Tuning a nanobody against a DUF86 protein

The target, a DUF86 domain-containing protein from Actinomycetaceae: MAPPTDPRIVAEALNELADTVAYIVSHGRDTFLARSAESELLYLASCQVVIRLHAMIEDLPKELTISWSDLPLGQVRGMRNRLAHGYLDIDEQMLWKTLANDTLPLITAILARIEE

The starting nanobody: QVQLVESGGGSVQAGGSLRLSCAASGQTSRVKQYGWFRQAPGKEREGVAALYTRSGSTYYADSVKGRFTVSLDNAKNTVYLQMNSLKPEDTALYYCAASFLDISIYYKDYLYSYWGQGTQVTVSA

Predicted starting complex, target first:
């Protein structure tokens, strides 16, 4: 049986992930969508953000997260599942919107819930 | 849970000064940033200033740079906003906010989980 992850360890990882999200977003939509070598690296980093975010949420105790039905945790799982298939890409405009509009608010909400 | 209580609002003539206080209680050791926001009637709420507790770094909106100063007294868990050279356009309800998120790239209200009830500042011509 895997030991449960201390929620405070997850909170620190979420803060580090937020730095990565903020860095990606700081490049702007036009750079992200430019289909350049830099855009491709930003896209791959964004995929890793989704994968890591899902893993961090799954590391939290289920008795804690089961009450978070108002948070879009199913959407994170759905995007991670698409990436896990390897042949189904997430549209770059959708990924940009997720990181630029949804990811930091979600991390913020999770951090507050962990401390409750 | 972090509780925030603002005080120090009031009426002042243009060119005057006010100091707002925000007393924080609860899990204050986990707060990574404090922010001041304001909302004038009929306008969207806007960020005014932020203070990052780890680095001590501060941020100010262009409209208040050089006039407003944010500071933190760790011993009292109280955040201050010193507002000098006040203008009628500074008239607004001012809110203190706190977040466990430690980023500094942009200052949006959705990055803050805890909010006070606000304190009114009115600047007359």
């Amino acid at each position: 049986m895997a030991p449960p992850t201390d929620p405070r360890i997850v909170a620190e990882a979420l803060n580090e992930l937020a730095d990565t999200v903020a860095y990606i977003v700081s490049h702007g939509r036009d750079t992200f969508l430019a289909r350049s070598a830099e855009s491709e690296l930003l896209y791959l980093a964004s995929c890793q953000v989704v994968i890591r975010l899902h893993a961090m949420i799954e590391d939290l105790p289920k008795e804690l997260t089961i009450s978070w039905s108002d948070l879009p945790l199913g959407q994170v799982r759905g995007m991670r599942n698409r990436l896990a298939h390897g042949y189904l890409d997430i549209d770059e405009q959708m990924l940009w919107k997720t990181l630029a509009n949804d990811t930091l608010p979600l991390i913020t909400a999770i951090l507050a819930r962990i401390e409750e | 849970q972090v509780q925030l209580v603002e005080s120090g609002g009031g009426s002042v003539q243009a060119g005057g000064s006010l100091r707002l206080s925000c007393a924080a209680s609860g899990q204050t050791s986990r707060v990574k940033q404090y922010g001041w926001f304001r909302q004038a009637p009929g306008k969207e709420r806007e960020g005014v200033a932020a203070l990052y507790t780890r680095s001590g770094s501060t941020y100010y909106a262009d409209s208040v740079k050089g006039r407003f100063t944010v500071s933190l007294d760790n011993a009292k868990n109280t955040v201050y906003l010193q507002m000098n050279s006040l203008k009628p356009e500074d008239t607004a309800l001012y809110y203190c906010a706190a977040s466990f998120l430690d980023i500094s790239i942009y200052y949006k209200d959705y990055l803050y989980s805890y909010w006070g009830q606000g304190t009114q500042v009115t600047v007359s011509a």

The site is a largely helical surface where target A18, A22, L104, P105, L111 and A112 form a nonpolar patch alongside polar N15 and acidic E115. The binder's CDR3 loop covers the patch with F100, L101, I103, I105, Y106, Y110 and its own L111, and hydrogen-bonds to target N15 through its backbone. In CDR1, binder Q27 and R30 reach target E115.

Numbering is sequential along each chain, and substitutions always refer to the binder. Nothing here is measured in a lab: every structure is computed, and every outcome is judged from the predicted interface.

Problem: How does L111I, in CDR3, compare with the starting design?

Solution: It scores above the start and becomes the best design so far. The leucine rests against target L104, while the isoleucine only grazes T108. Elsewhere, binder K32 gains a salt bridge to target E12, L101 meets target N15, and Y110 meets target L104, so the benefit may come from how the loops settle.

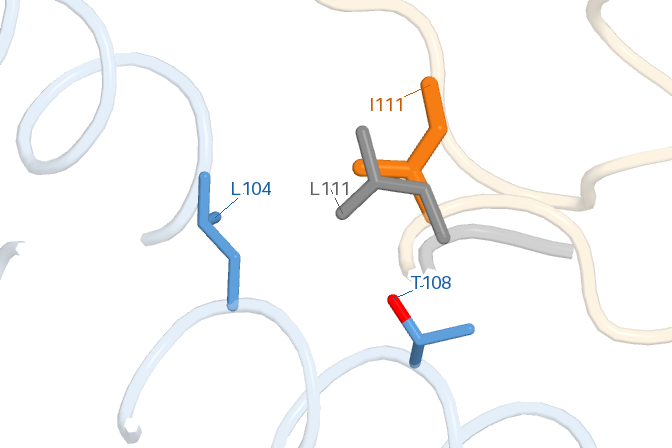
L111I near target L104 and T108, with the old side chain gray, the new one orange and target residues blue. In every panel, a dashed line is a polar contact in that particular model; the description keeps to bonds found in a majority of the models.

Problem: What does Q33A do in CDR1?

Solution: Predicted affinity decreases sharply, and the candidate is dropped. Binder Q33 has no consistent target contact, yet the alanine version cannot be reliably placed on the target. The contacts do not explain this.

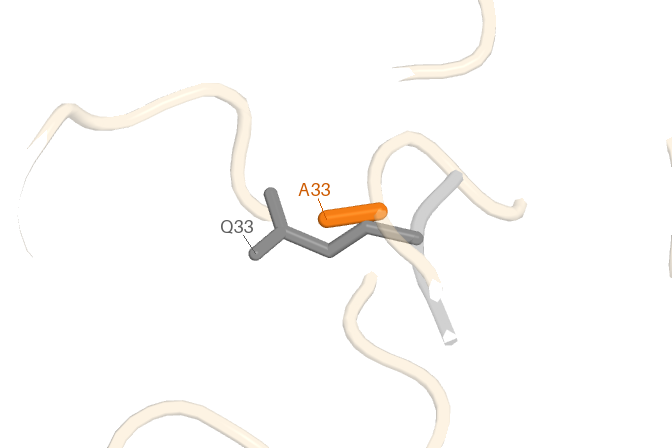
Q33A, with no target residue near enough to draw.

Problem: How does F100M fare in CDR3?

Solution: It scores far below the best design so far, with no dependable binding mode. The phenylalanine lies against target L111, A112 and E115. Methionine is also nonpolar, but its slender, flexible chain may fit that surface less firmly.

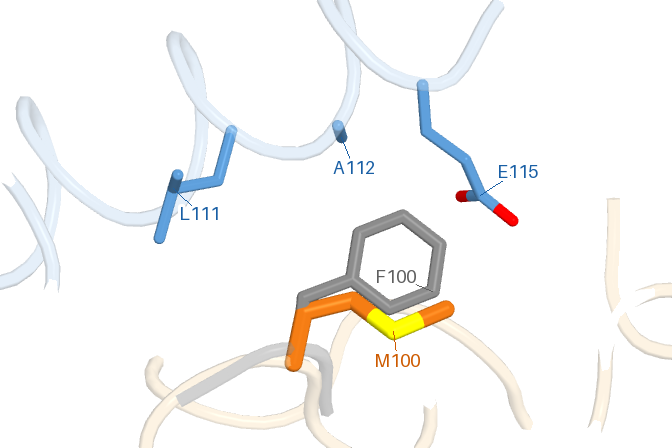
F100M beside target L111, A112 and E115.

Problem: What happens when R30F in CDR1 joins I103A in CDR3?

Solution: The pair heavily underperforms in silico, and its placement is uncertain. Phenylalanine cannot make the arginine's salt bridge to target E115, and alanine has less bulk to lay against target A18, D19 and L104. Either loss could be responsible.

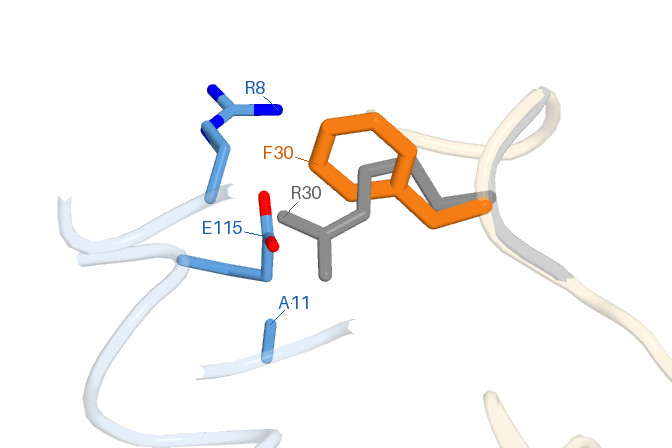
R30F overlaid on the earlier pose, with target R8, A11 and E115.

Problem: How do Q27D, F100L and S113F perform together?

Solution: Predicted affinity decreases steeply, and no clear pose emerges. Binder Q27 hydrogen-bonds to target E115, which an aspartate might repel. Binder S113 skims target T108 and A112, where a ring might crowd. The effect of F100L cannot be separated from these.

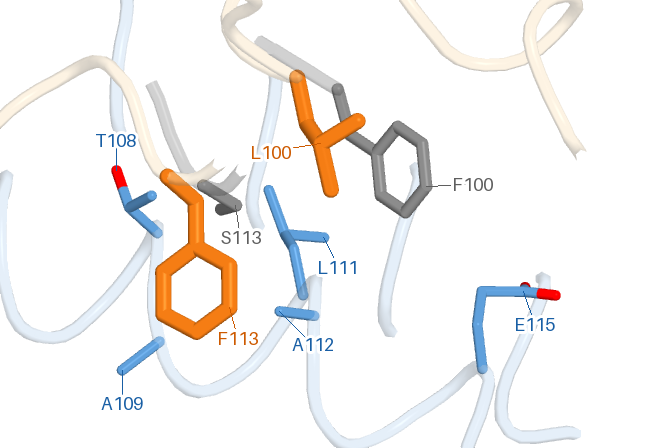
F100L and S113F with target T108, L111, A112 and E115.

Problem: What follows from L101I, I105T and Y114F, all in CDR3?

Solution: This candidate scores far below the best design so far and has no trustworthy pose. It reshapes the side chain touching target N15 and L111, adds polarity opposite target A22, and removes a hydroxyl from a residue brushing target A112. Their individual costs are unknown.

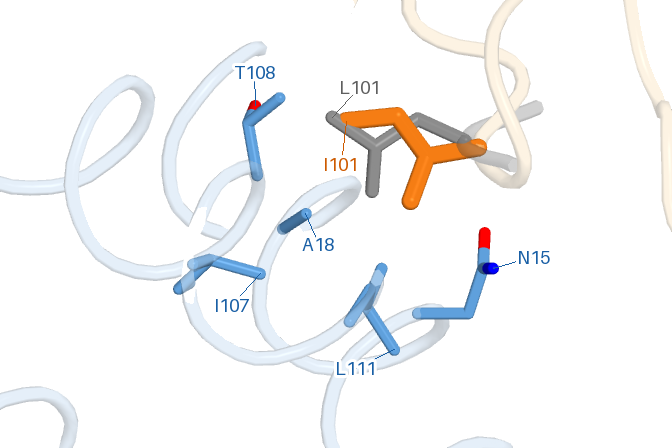
L101I overlaid on the earlier pose, with target N15, A18 and L111.

Problem: Where do F100I, Y110S and I111R leave the design?

Solution: It underperforms by a wide margin in silico, without a settled orientation. Binder Y110 covers target L104 and P105, which serine is probably too small to do. Early branching at position 100 and a new charge near target T108 may also interfere.

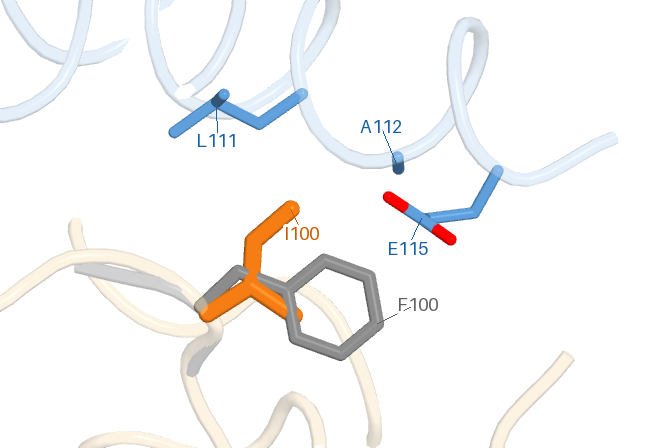
F100I overlaid on the earlier pose, with target L111, A112 and E115.

Problem: What if Y110S comes with L101Y and I105E?

Solution: Predicted affinity decreases greatly, and the complex is poorly defined. Besides losing the ring over target L104 and P105, the binder brings more bulk toward target N15 and L111 and a charge toward nonpolar A22. Each is a plausible mismatch.

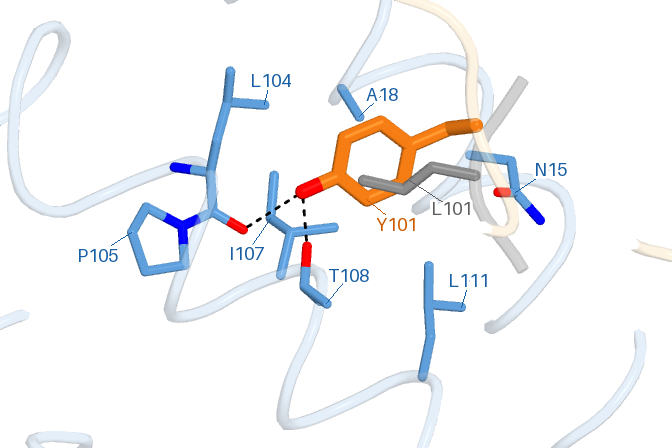
L101Y among target N15, A18, L104, T108 and L111.

Problem: How does the pair R30L and S104Y compare?

Solution: It scores far below the best design so far, with no reliable placement. Leucine gives up the salt bridge to target E115, and tyrosine may not fit where binder S104 just reaches target A22. Neither substitution is tested alone.

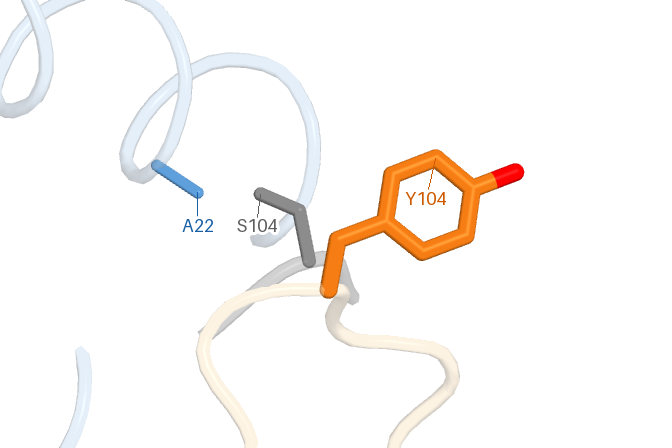
S104Y overlaid on the earlier pose, with target A22.

Problem: What is the effect of K32Y with I103N?

Solution: The candidate strongly underperforms in silico, and its pose is unresolved. Tyrosine cannot keep the lysine's salt bridge to target E12. Asparagine puts a polar amide where isoleucine meets target A18, D19 and L104, possibly spoiling a mostly hydrophobic fit.

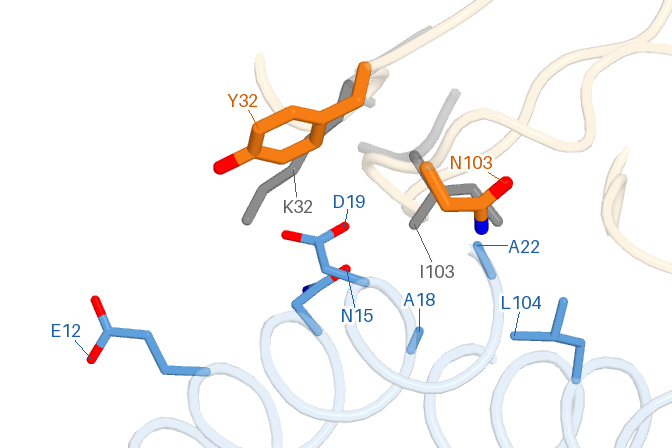
I103N and K32Y with target E12, A18, D19 and L104.

Problem: How does CDR3 respond to D102N and Y110M?

Solution: Predicted affinity decreases markedly, leaving no credible pose. Binder D102 bonds to target N15 through its backbone, which asparagine could also do, while methionine replaces the ring on target L104 and P105. The contacts do not single out a cause.

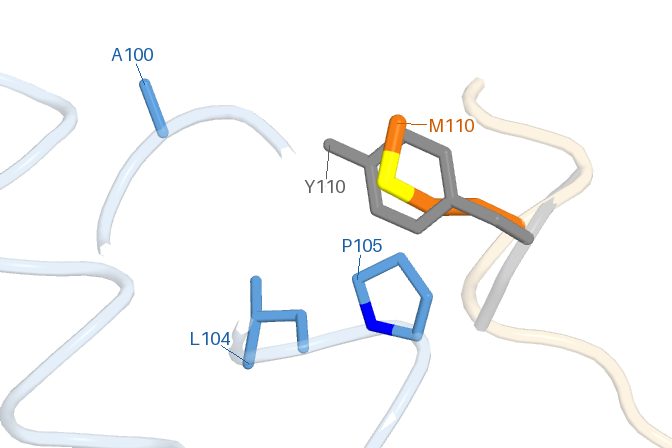
Y110M overlaid on the earlier pose, with target A100, L104 and P105.

Problem: What comes of combining Q27G, F100Y and L101I?

Solution: The trio scores far below the best design so far and cannot be placed with confidence. Glycine removes the side chain that engages target E115, tyrosine adds a hydroxyl near nonpolar target L111 and A112, and isoleucine shifts a branch beside target N15. Any of them might disturb the fit.

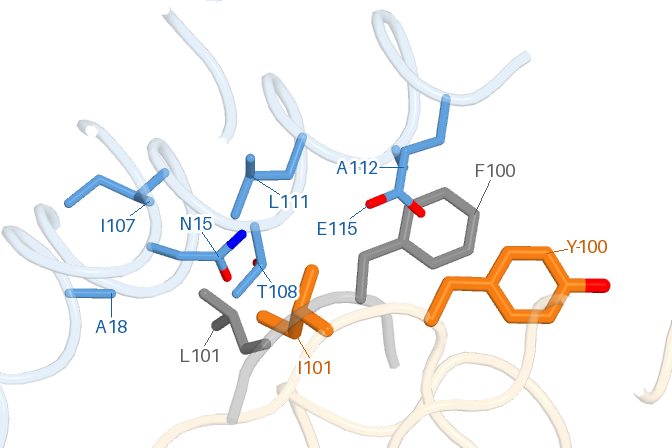
L101I and F100Y with target N15, L111, A112 and E115.

Problem: How does F100L fare alongside Y110D?

Solution: Predicted affinity increases, and both substitutions are carried forward with L111I. Binder L100 keeps the backbone bond to target N15 and the packing against L111 and A112, while D110 retains only target P105. Binder L101 gains target A18 and I111 gains target L104, although Q27 loses a hydrogen bond to target E115 and K32 loses its salt bridge. Smaller side chains may let CDR3 settle better on the nonpolar patch, but neither substitution can take sole credit.

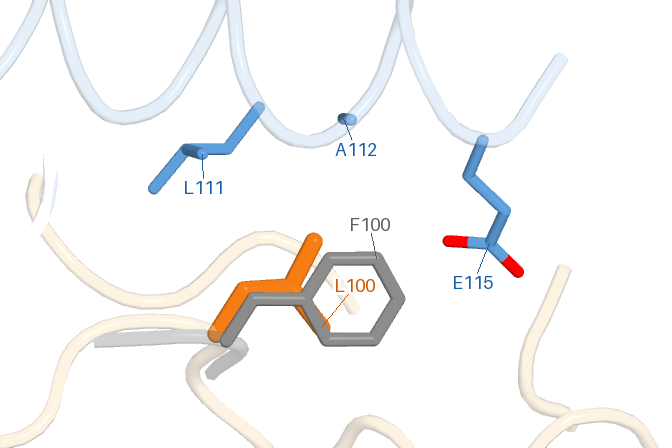
F100L beside target L111, A112 and E115.

Problem: What do I105L and Y107A do to this design?

Solution: They underperform in silico and are set aside. Binder position 105 still touches target A22, and 107 has no lasting contact in either form. Binder Q27 and L100 gain contacts with target E115, but R30 loses a hydrogen bond to the backbone of target L111, suggesting a less favorable seating.

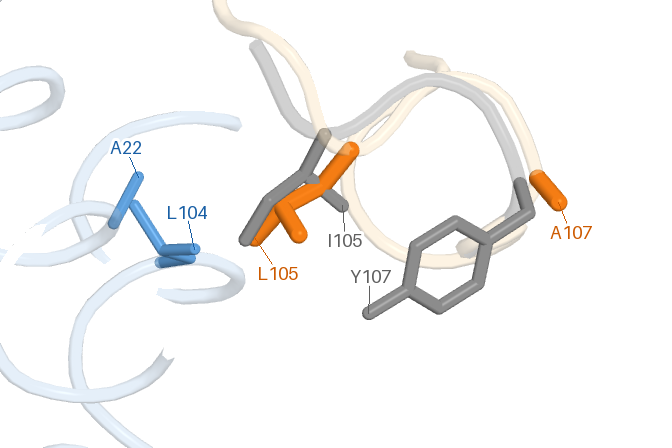
I105L and Y107A with target A22 and L104.

Problem: How do L100V, I103V and Y114F compare?

Solution: They score far below the best design so far, with no convincing pose. The shorter valines may fail to reach target L111 and A112 from position 100, or A18, D19 and L104 from position 103. A cost from Y114F cannot be excluded.

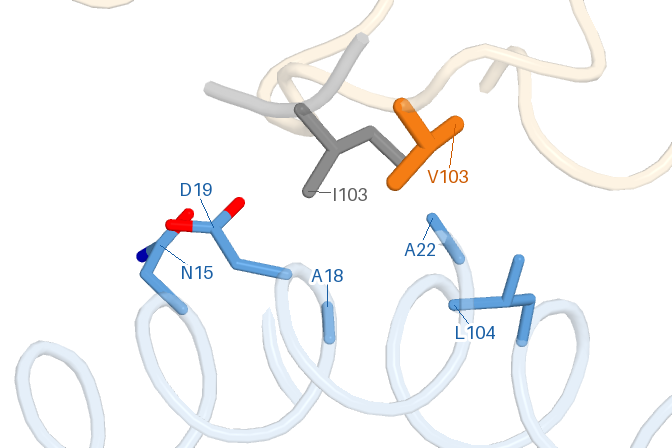
I103V among target N15, A18, D19, A22 and L104.

Problem: What happens with Q27K, I103L and the reversion I111L?

Solution: Predicted affinity decreases, so none is kept. Binder K27 bonds to the backbone of target E115, and the restored leucine touches target L104 and P105. However, binder L103 loses target A18 and D19, D102 loses its bond to target N15, and R30 loses its bond to target L111 while nearing the like-charged target R8. These losses appear to outweigh the gains.

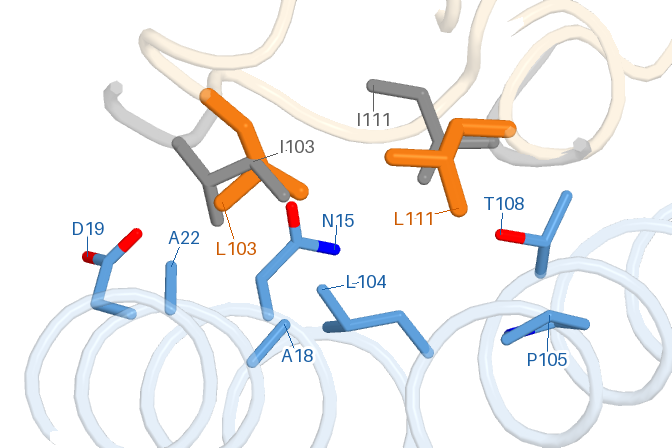
I103L and I111L with target A18, D19, L104 and P105.

Problem: What does D102N do alone?

Solution: It underperforms severely in silico, and the binder's position becomes uncertain. The aspartate's bond to target N15 uses its backbone, so the contacts do not explain why the side chain matters.

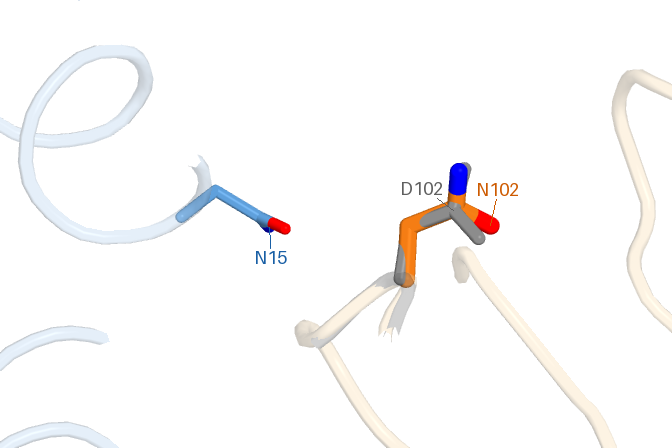
D102N beside target N15.

Problem: What does D102N do together with K32Y and S113A?

Solution: This candidate outperforms the best design so far in silico and replaces it. Binder N102 keeps the backbone bond to target N15, and Y32 lightly touches that residue, where K32 had no steady partner. Binder A113 skims target T108 and A112 as serine did, while L101 loses its contact with target N15. Since D102N alone is strongly disfavored, one or both companions apparently compensate, though the contacts do not show how.

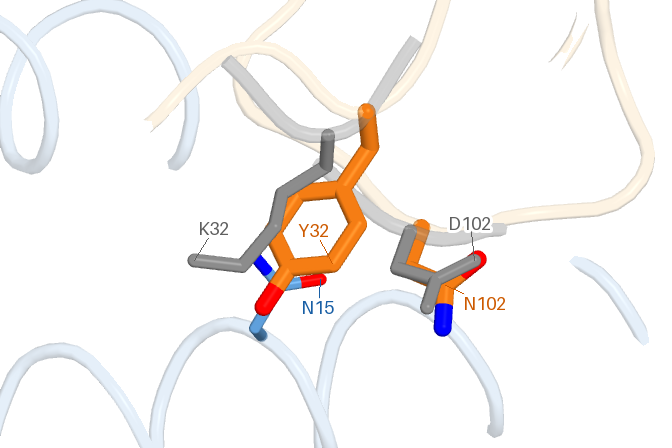
D102N and K32Y beside target N15.

The best design overall carries K32Y, F100L, D102N, Y110D, L111I and S113A. It scores far above the start, and its predicted interface is moderately confident.

Its sequence: QVQLVESGGGSVQAGGSLRLSCAASGQTSRVYQYGWFRQAPGKEREGVAALYTRSGSTYYADSVKGRFTVSLDNAKNTVYLQMNSLKPEDTALYYCAASLLNISIYYKDDIYAYWGQGTQVTVSA

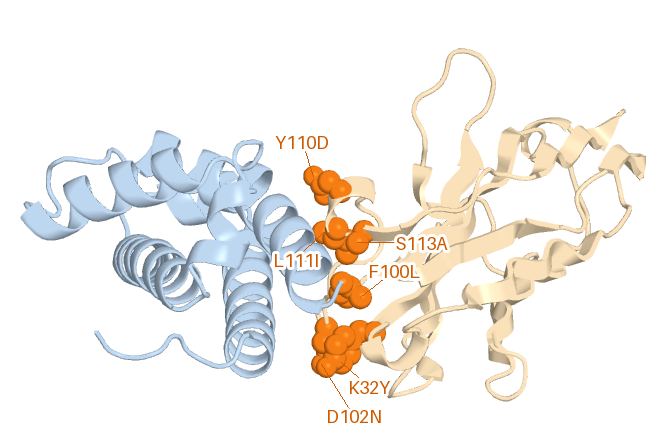
The whole complex, with the target pale blue, the binder pale orange and side chains that differ from the start as orange spheres.

Against this target, the predictions favor a CDR3 that lays aliphatic side chains across the helices: binder L100 on target L111 and A112, L101 on target A18, I103 on target A18, D19, A22 and L104, I105 on target A22, and I111 on target L104. Backbone hydrogen bonds from binder positions 100 and 102 hold target N15. At the acidic edge, binder R30 supplies a positive charge for target E115, Q27 bonds to that residue's backbone, and Q1 bonds to target E116. Binder L100 and D110 are supported as a pair, and Y32, N102 and A113 as a group.

The predictions disfavor Q33A, F100M and D102N as single substitutions. With less certainty, because the evidence comes from combinations, they also disfavor replacing binder R30, reshaping L101 or I103, making position 105 polar, and putting large rings at positions 104 or 113.